# Residue swaps in a minibinder against a YqcC-like protein

The target was the YqcC-like domain-containing protein from Oleiphilus messinensis.

Target sequence: MNQSTLRHVDVADISLELCAALRGAQIWTDVAPAPEALQSQLPFCVDKLSFPELIQFVFLPRLTSIVEQGLPLPGKSNIASYAEEYFRLNPVNPHSPVACETILAIIRRFDRICSESNHA

Starting binder sequence: SEEEEGLTPEERRERLEAALEALALYREVMSALMSGEEISEEKLKEAEDAMRKWAEKSGSGPGLAEELIEALKKLAEKLSQ

Folding the sequences together gives this model.
Amino acid sequence: MNQSTLRHVDVADISLELCAALRGAQIWTDVAPAPEALQSQLPFCVDKLSFPELIQFVFLPRLTSIVEQGLPLPGKSNIASYAEEYFRLNPVNPHSPVACETILAIIRRFDRICSESNHA
Amino acid sequence: SEEEEGLTPEERRERLEAALEALALYREVMSALMSGEEISEEKLKEAEDAMRKWAEKSGSGPGLAEELIEALKKLAEKLSQ
Repeated sequence: MNQSTLRHVDVADISLELCAALRGAQIWTDVAPAPEALQSQLPFCVDKLSFPELIQFVFLPRLTSIVEQGLPLPGKSNIASYAEEYFRLNPVNPHSPVACETILAIIRRFDRICSESNHA
Repeated sequence: SEEEEGLTPEERRERLEAALEALALYREVMSALMSGEEISEEKLKEAEDAMRKWAEKSGSGPGLAEELIEALKKLAEKLSQ
């Protein structure tokens, strides 16, 4: 219980930091994906969504639910691997390479706290 | 990190509450803007204040809060035309 509360502060911070970092990197989209894409059978809809869409429309809403409802964190998370691959394949950043590094750091922090949680 | 170790349980609760308020207001304002609804200047300022309070409590630095605030202001200005 207390361990979960500590993690929830981190998850809430991560959620806001990701929103800010995606906007600062100008990869935030104002267009929601097609409803069909959100019904993917794969984790995070990785077969139907780009990485920025996956973060905005699947990952962030899930983090918000975890914090607002006091849900346990996933026991494992591999989001950082998807982020690293995306930024490797999409090196163009019109405003700041530092913003991409910031996004990766935030996501790696989430993966770490999930690994430490042990509650899936 | 040693900085995260300095918080009492009450300070952690205050950080969580500030982050939740900022998230709720960010989502409320963004939802309204994306659906074309009007946002009062007062509500926008409320969201801005919450984001700055979050940044103060979290130690994440003012740059991230200002990115969110700037994004909201640009969207609100575009819709007010």

All structures and binding effects here were computed, and none was measured experimentally.

## Trial 1: aspartate in place of Ser60

The starting design served as the first template. Its loop residue Ser60, which hydrogen-bonded to target Glu17, became aspartate. Predicted binding was greatly reduced, and the swap was dropped. No reliable pose emerged, but a carboxylate beside Glu17 would probably be repelled.

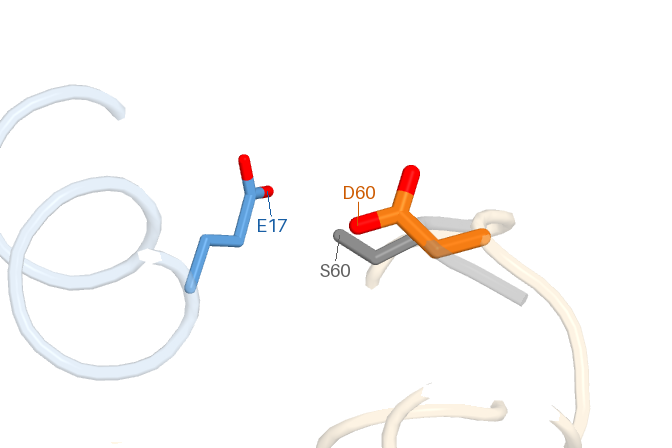
Aspartate in place of binder Ser60 near target Glu17, with the old side chain gray, the new one orange and target residues blue. These views use one predicted model apiece and draw its polar contacts as dashes; the text counts only contacts that most of the models share.

## Trial 2: asparagine in place of Arg12, valine in place of Leu23

In the binder's first helix, Arg12 lay against target Leu6, and Leu23 against target Ser15 and Leu16. The double swap scored far below the template and was discarded. The complex could not be modelled confidently. Both replacements were shorter and may have lost packing, though their effects could not be separated.

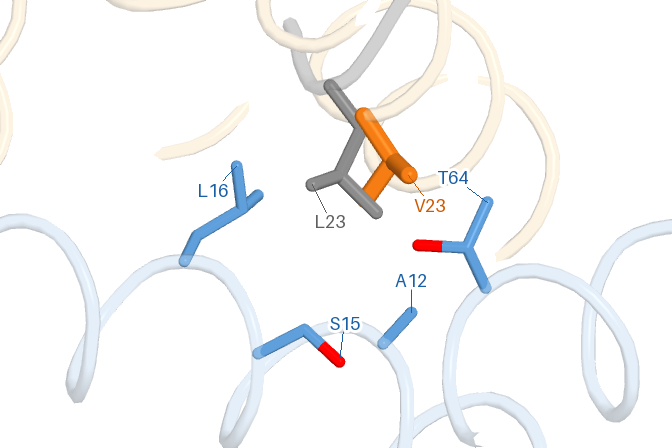
Valine in place of binder Leu23, with target Ala12, Ser15, Leu16 and Thr64.

## Trial 3: phenylalanine in place of Tyr26

Tyr26, in the binder's first helix, rested on target Cys19 and hydrogen-bonded to target Arg23. Phenylalanine was predicted to weaken binding and was not kept. The pose was uncertain, but because only the hydroxyl had been removed, losing the bond to Arg23 was the likely cause.

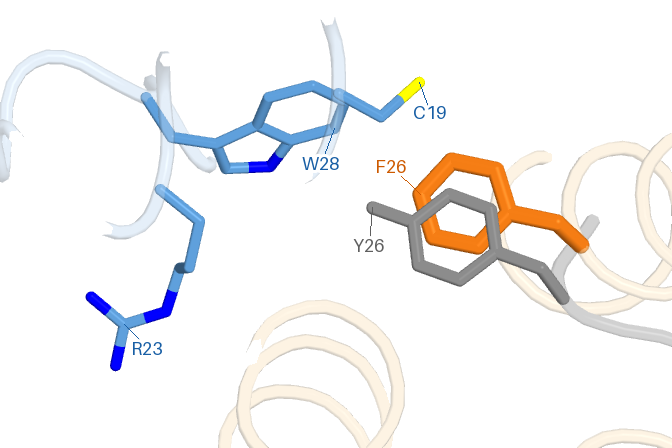
Phenylalanine in place of binder Tyr26, with target Cys19, Arg23 and Trp28.

## Trial 4: serine in place of Glu4, valine in place of Leu79

Neither Glu4, in the binder's N-terminal loop, nor Leu79, in its third helix, touched the target consistently. Together the swaps were predicted to strengthen binding greatly, and the variant became the template. Ser4 hydrogen-bonded to target Asp10 through side chain and backbone, while Val79 had no steady contact. A small, neutral donor plausibly suited Asp10 better than another acid, although neither swap was tested alone.

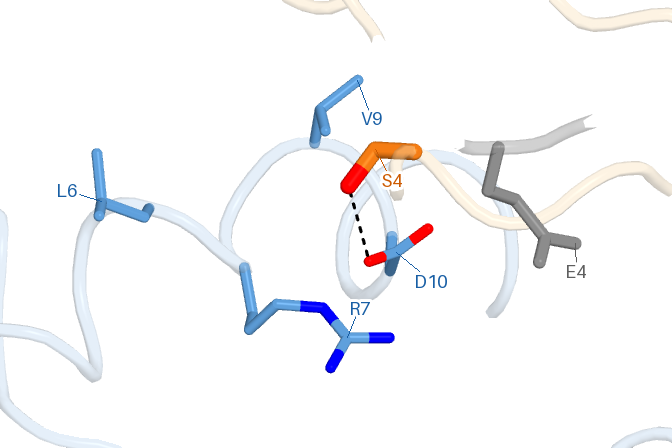
Serine in place of binder Glu4, with target Leu6, Arg7, Val9 and Asp10.

## Trial 5: leucine in place of Ala19

Ala19, in the binder's first helix, sat against target Ala12. With leucine there, predicted binding was sharply reduced, so alanine stayed. No dependable pose was found. Facing alanines let helices approach closely, and a larger side chain probably did not fit.

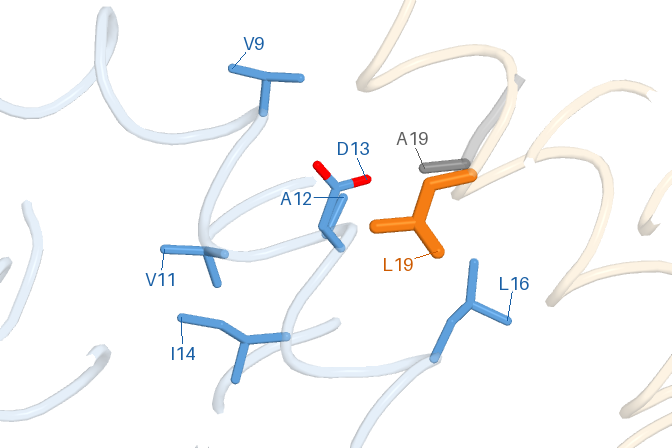
Leucine in place of binder Ala19, with target Val9, Ala12, Asp13 and Leu16.

## Trial 6: isoleucine in place of Leu23

Binder Leu23 had contacted target Ser15 and Leu16. The isoleucine variant scored above the template and replaced it. Ile23 kept Leu16 and exchanged Ser15 for Ala12. Elsewhere, binder Arg12 reached target Met1 and binder Glu67 reached target Ala20, while binder Met30 left target Arg23. Isoleucine has leucine's size but branches nearer the backbone, a shape that may have fitted this nonpolar patch better.

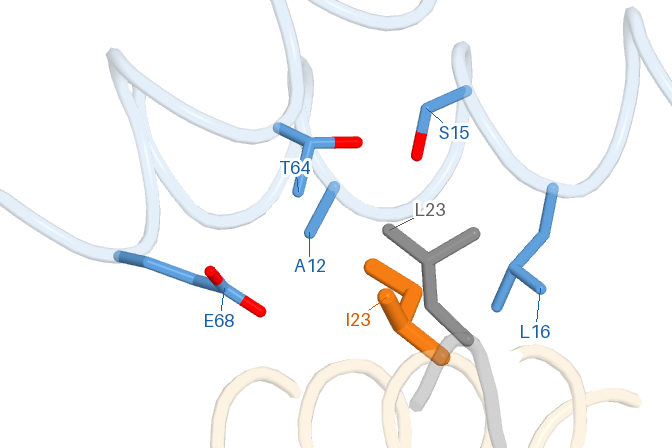
Isoleucine in place of binder Leu23, with target Ala12, Ser15, Leu16, Thr64 and Glu68.

## Trial 7: phenylalanine in place of Leu68

Leu68, in the binder's third helix, covered target Cys19 and Ala20. Phenylalanine was predicted to weaken binding considerably and was rejected. The ring kept those contacts and added target Leu16, but binder Glu67 came away from target Gly24. The site may have been shaped closely for leucine, so that extra reach came at the cost of fit.

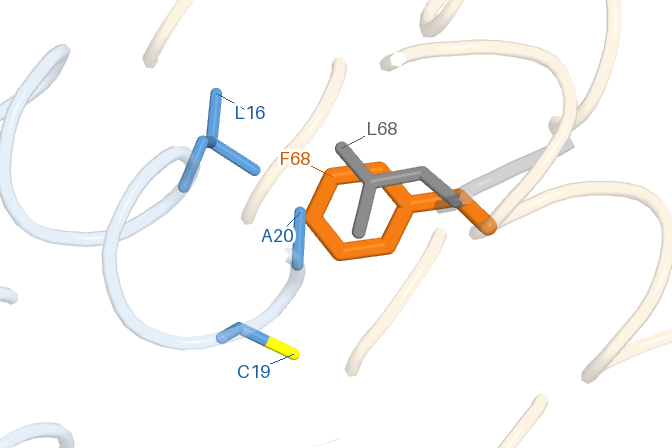
Phenylalanine in place of binder Leu68, with target Leu16, Cys19 and Ala20.

## Trial 8: aspartate in place of Glu2

Glu2, in the binder's N-terminal loop, only grazed target Asp10. Predicted binding was essentially unchanged with aspartate, and the template stood. Asp2 formed a salt bridge with target Arg112 but lay near the like-charged target Glu116, and binder Ser1 lost its hydrogen bonds to target Glu17 and Arg109. Gains and losses may have cancelled.

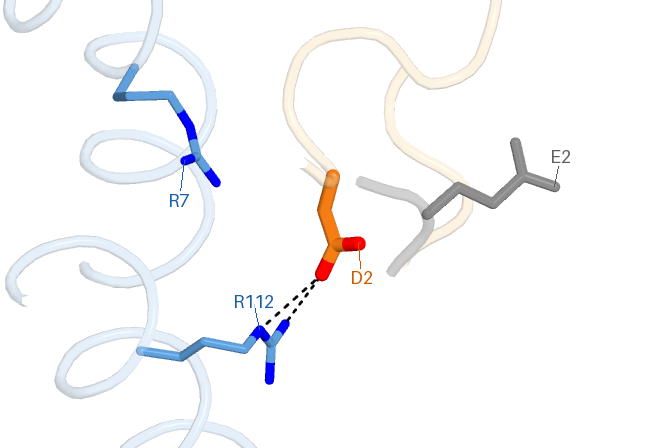
Aspartate in place of binder Glu2, with target Arg7 and Arg112.

## Trial 9: threonine in place of Ser60

Binder Ser60 still hydrogen-bonded to target Glu17. Threonine scored about level with the template and was not adopted. Thr60 made only glancing contact with Glu17, so the hydrogen bond appeared dispensable. This suggested that aspartate's earlier penalty had come mainly from its charge.

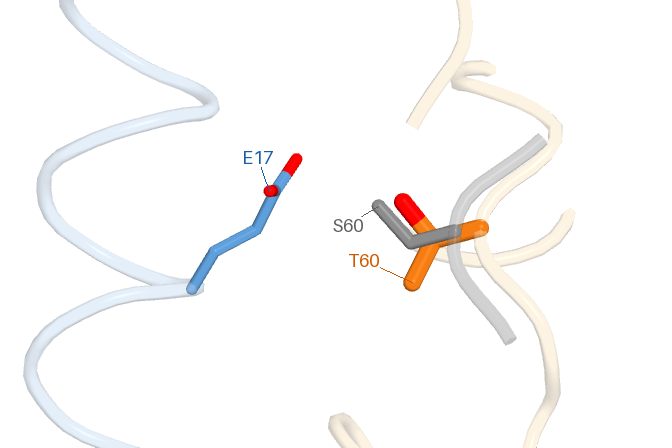
Threonine in place of binder Ser60, with target Glu17.

## Trial 10: proline in place of Glu2, asparagine in place of Arg27

Binder Glu2 brushed target Asp10, and Arg27, in the first helix, formed a salt bridge with target Glu68. The pair left predicted binding about the same and was not carried forward. Pro2 likewise brushed Asp10, Asn27 had no lasting contact, and binder Ser1 gained a backbone hydrogen bond to target Arg109. The salt bridge perhaps contributed little, unless the loop change offset its loss.

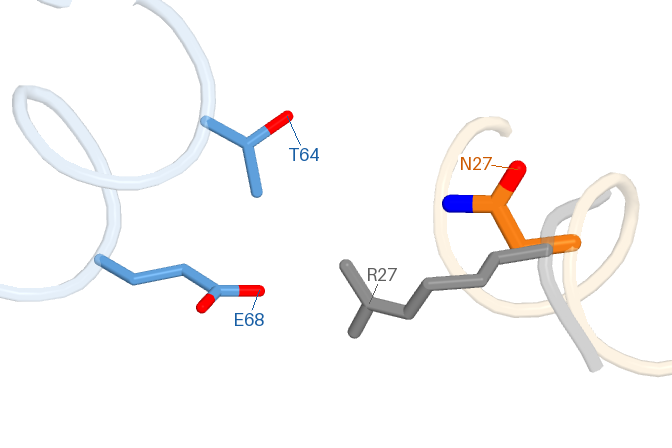
Asparagine in place of binder Arg27, with target Thr64 and Glu68.

## Trial 11: isoleucine in place of Leu16

Leu16, in the binder's first helix, leaned on target Val9. Isoleucine scored far below the template, which kept its leucine. Ile16 touched target His8 as well as Val9, but the binder's N-terminal loop lost its Ser1 bond to target Glu17, its Glu3 salt bridge to Arg112 and its Ser4 backbone bond to Asp10. Branching near the backbone may have shifted the helix and the preceding loop.

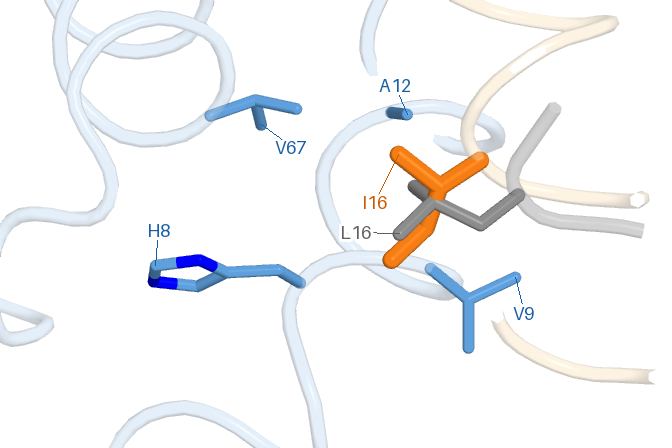
Isoleucine in place of binder Leu16, with target His8, Val9, Ala12 and Val67.

## Trial 12: asparagine in place of Ser4, tyrosine in place of Leu20

Binder Ser4 held target Asp10 by side chain and backbone, and Leu20, in the first helix, met target Val67. Predicted binding was much reduced, and both swaps were dropped. Asn4 still bonded to Asp10 but lost the backbone link, and Tyr20 lay against target Glu68 instead of Val67. Binder Ser1 lost its hydrogen bonds, and binder Glu3 its bridge to target Arg112. Either larger side chain could have disturbed the fit.

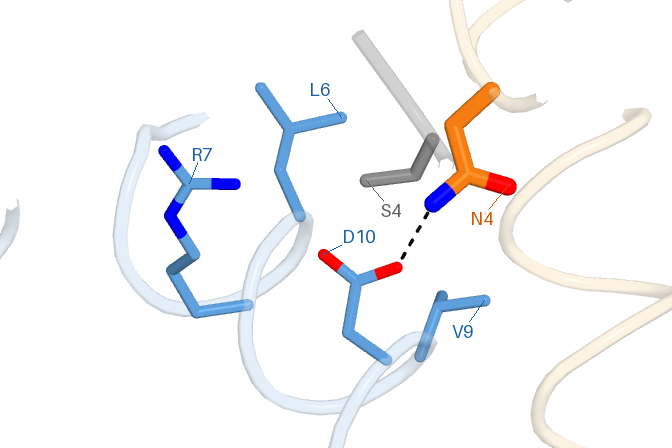
Asparagine in place of binder Ser4, with target Leu6, Arg7, Val9 and Asp10.

## Trial 13: tryptophan in place of Glu3, methionine in place of Leu68

Binder Glu3 formed salt bridges with target Arg7 and Arg112 and lay along Arg109, while binder Leu68 covered target Cys19 and Ala20. These swaps were predicted to weaken binding substantially and were not retained. Trp3 spread over target Asp10, Arg109, Arg112 and Ile113 without salt bridges, and Met68 added target Leu16, as phenylalanine had. Binder Ser1, Arg12 and Glu67 also lost contacts. Lost charge pairing, poorer fit at position 68, or both could have been responsible.

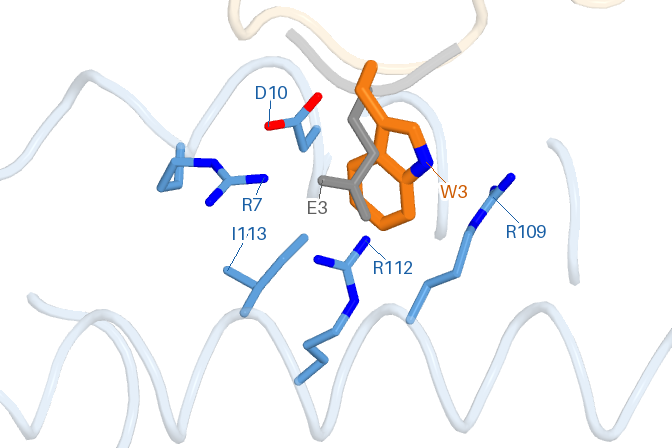
Tryptophan in place of binder Glu3, with target Arg7, Asp10, Arg109, Arg112 and Ile113.

## Trial 14: isoleucine in place of Ala19

Binder Ala19 faced target Ala12 in the template. The isoleucine variant scored far lower and was set aside. Ile19 still touched Ala12, but binder Ser1 lost its hydrogen bonds and Ser4 its backbone bond to target Asp10. As with leucine, added bulk probably hindered the close approach of the helices.

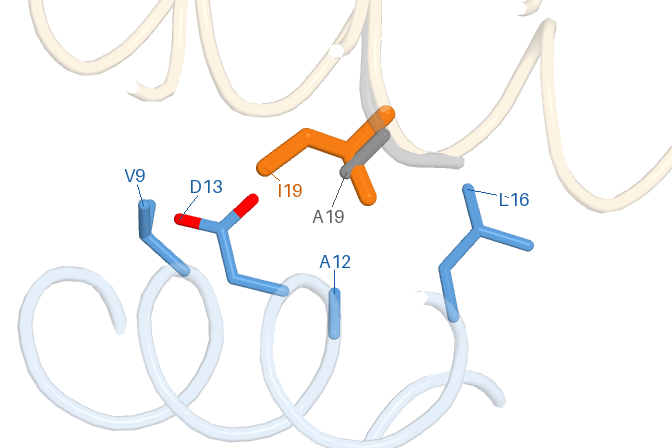
Isoleucine in place of binder Ala19, with target Val9, Ala12, Asp13 and Leu16.

## Trial 15: histidine in place of Trp54

Trp54, in the binder's second helix, hydrogen-bonded to target Asp13 and lay across Asp13, Leu16 and Glu17. Histidine greatly reduced predicted binding, so tryptophan remained. No placement of the binder was convincing. Histidine can donate a hydrogen bond, but its smaller ring probably could not cover the same surface.

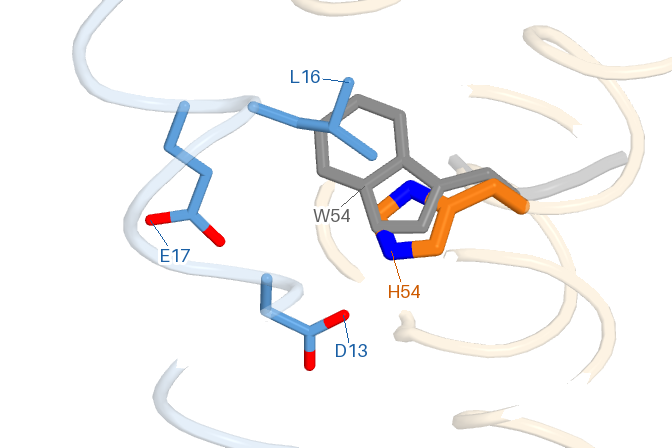
Histidine in place of binder Trp54, with target Asp13, Leu16 and Glu17.

## Trial 16: lysine in place of Tyr26, glycine in place of Ser58

Binder Tyr26 engaged target Cys19 and Arg23, whereas Ser58, in the second helix, scarcely reached target Asp13. The variant scored far below the template and was abandoned. Its pose was unreliable. Lysine would remove the ring and bring positive charge near Arg23, and glycine could loosen the helix, but neither was isolated.

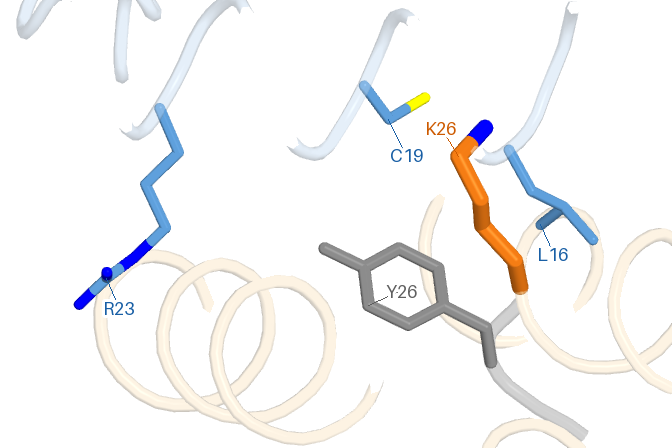
Lysine in place of binder Tyr26, with target Leu16, Cys19 and Arg23.

## Trial 17: tyrosine in place of Trp54

Binder Trp54 spanned target Asp13, Leu16 and Glu17. Tyrosine was predicted to weaken binding severely and was not taken up. The model gave no trustworthy pose. Like histidine, tyrosine offered an aromatic ring and a donor, so the site seemed to need the indole's particular breadth and geometry.

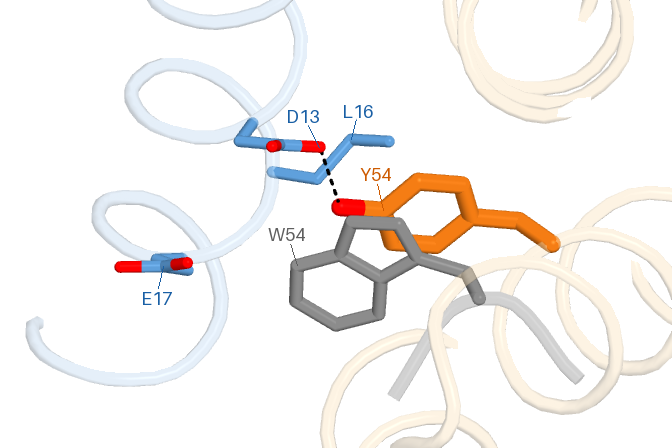
Tyrosine in place of binder Trp54, with target Asp13, Leu16 and Glu17.

## Trial 18: aspartate in place of Glu3

Binder Glu3 paired with target Arg7 and Arg112 and rested on Arg109. With aspartate, predicted binding was virtually unchanged, and glutamate was kept. Asp3 bridged to Arg109 and Arg112 but came near the like-charged target Asp10, while binder Arg12 left target Met1. The arginine cluster apparently accommodated either acid.

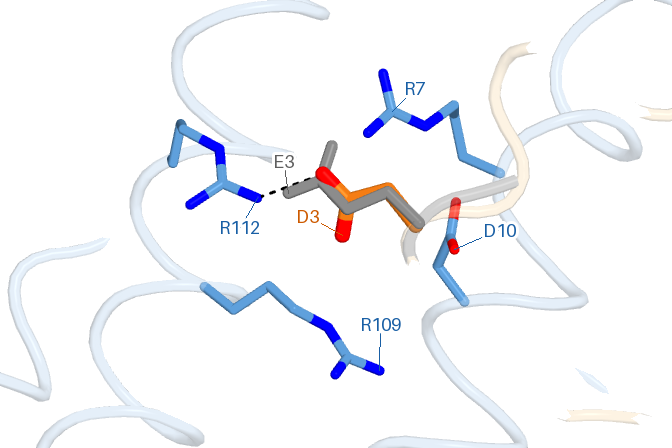
Aspartate in place of binder Glu3, with target Arg7, Asp10, Arg109 and Arg112.

## Trial 19: tyrosine in place of Trp54, methionine in place of Glu67

Binder Trp54 contacted target Asp13, Leu16 and Glu17, and Glu67, in the third helix, touched target Ala20, Gly24 and Pro97. The combination scored far below the template and was rejected. No credible pose resulted. Tyrosine alone had already caused a large drop, so methionine offered no evident rescue and its own effect remained unknown.

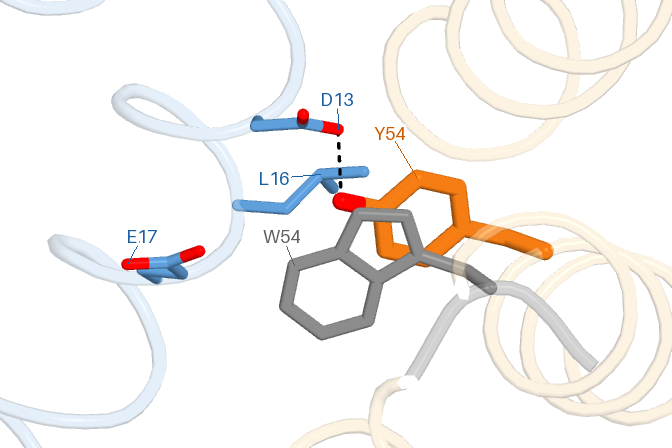
Tyrosine in place of binder Trp54, with target Asp13, Leu16 and Glu17.

## Final design

The best design was the template from trial 6, carrying serine in place of Glu4, isoleucine in place of Leu23 and valine in place of Leu79. It scored far above the starting design, and its interface was modelled with confidence.

Final binder sequence: SEESEGLTPEERRERLEAALEAIALYREVMSALMSGEEISEEKLKEAEDAMRKWAEKSGSGPGLAEELIEALKKLAEKVSQ

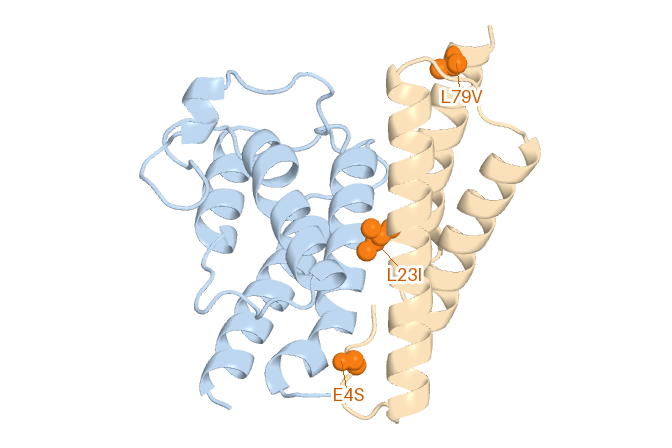
The final complex, with the target pale blue, the binder pale orange and side chains that differ from the start as orange spheres.

## What the predictions favored

The predictions favored a close fit along the target helix from Val9 to Arg23. On the binder, this meant leucine at 16 against target Val9, a small alanine at 19 against Ala12, and isoleucine at 23 against Ala12 and Leu16. It also meant tyrosine at 26 with its hydroxyl available to target Arg23, tryptophan at 54 across Asp13, Leu16 and Glu17, and leucine at 68 over Cys19 and Ala20.

In the binder's N-terminal loop, they appeared to favor an acid at 3 beside the target's arginines and serine at 4 beside Asp10, although the evidence for both preferences came from paired swaps. Position 2 was tolerant, position 60 accepted serine or threonine, and Arg27 seemed replaceable.

The changes to avoid were negative charge at binder position 60, bulk at 19, isoleucine at 16, phenylalanine at 26 or 68, and smaller rings at 54. Touching more target residues did not by itself improve predicted binding; matching shape and charge appeared to matter more.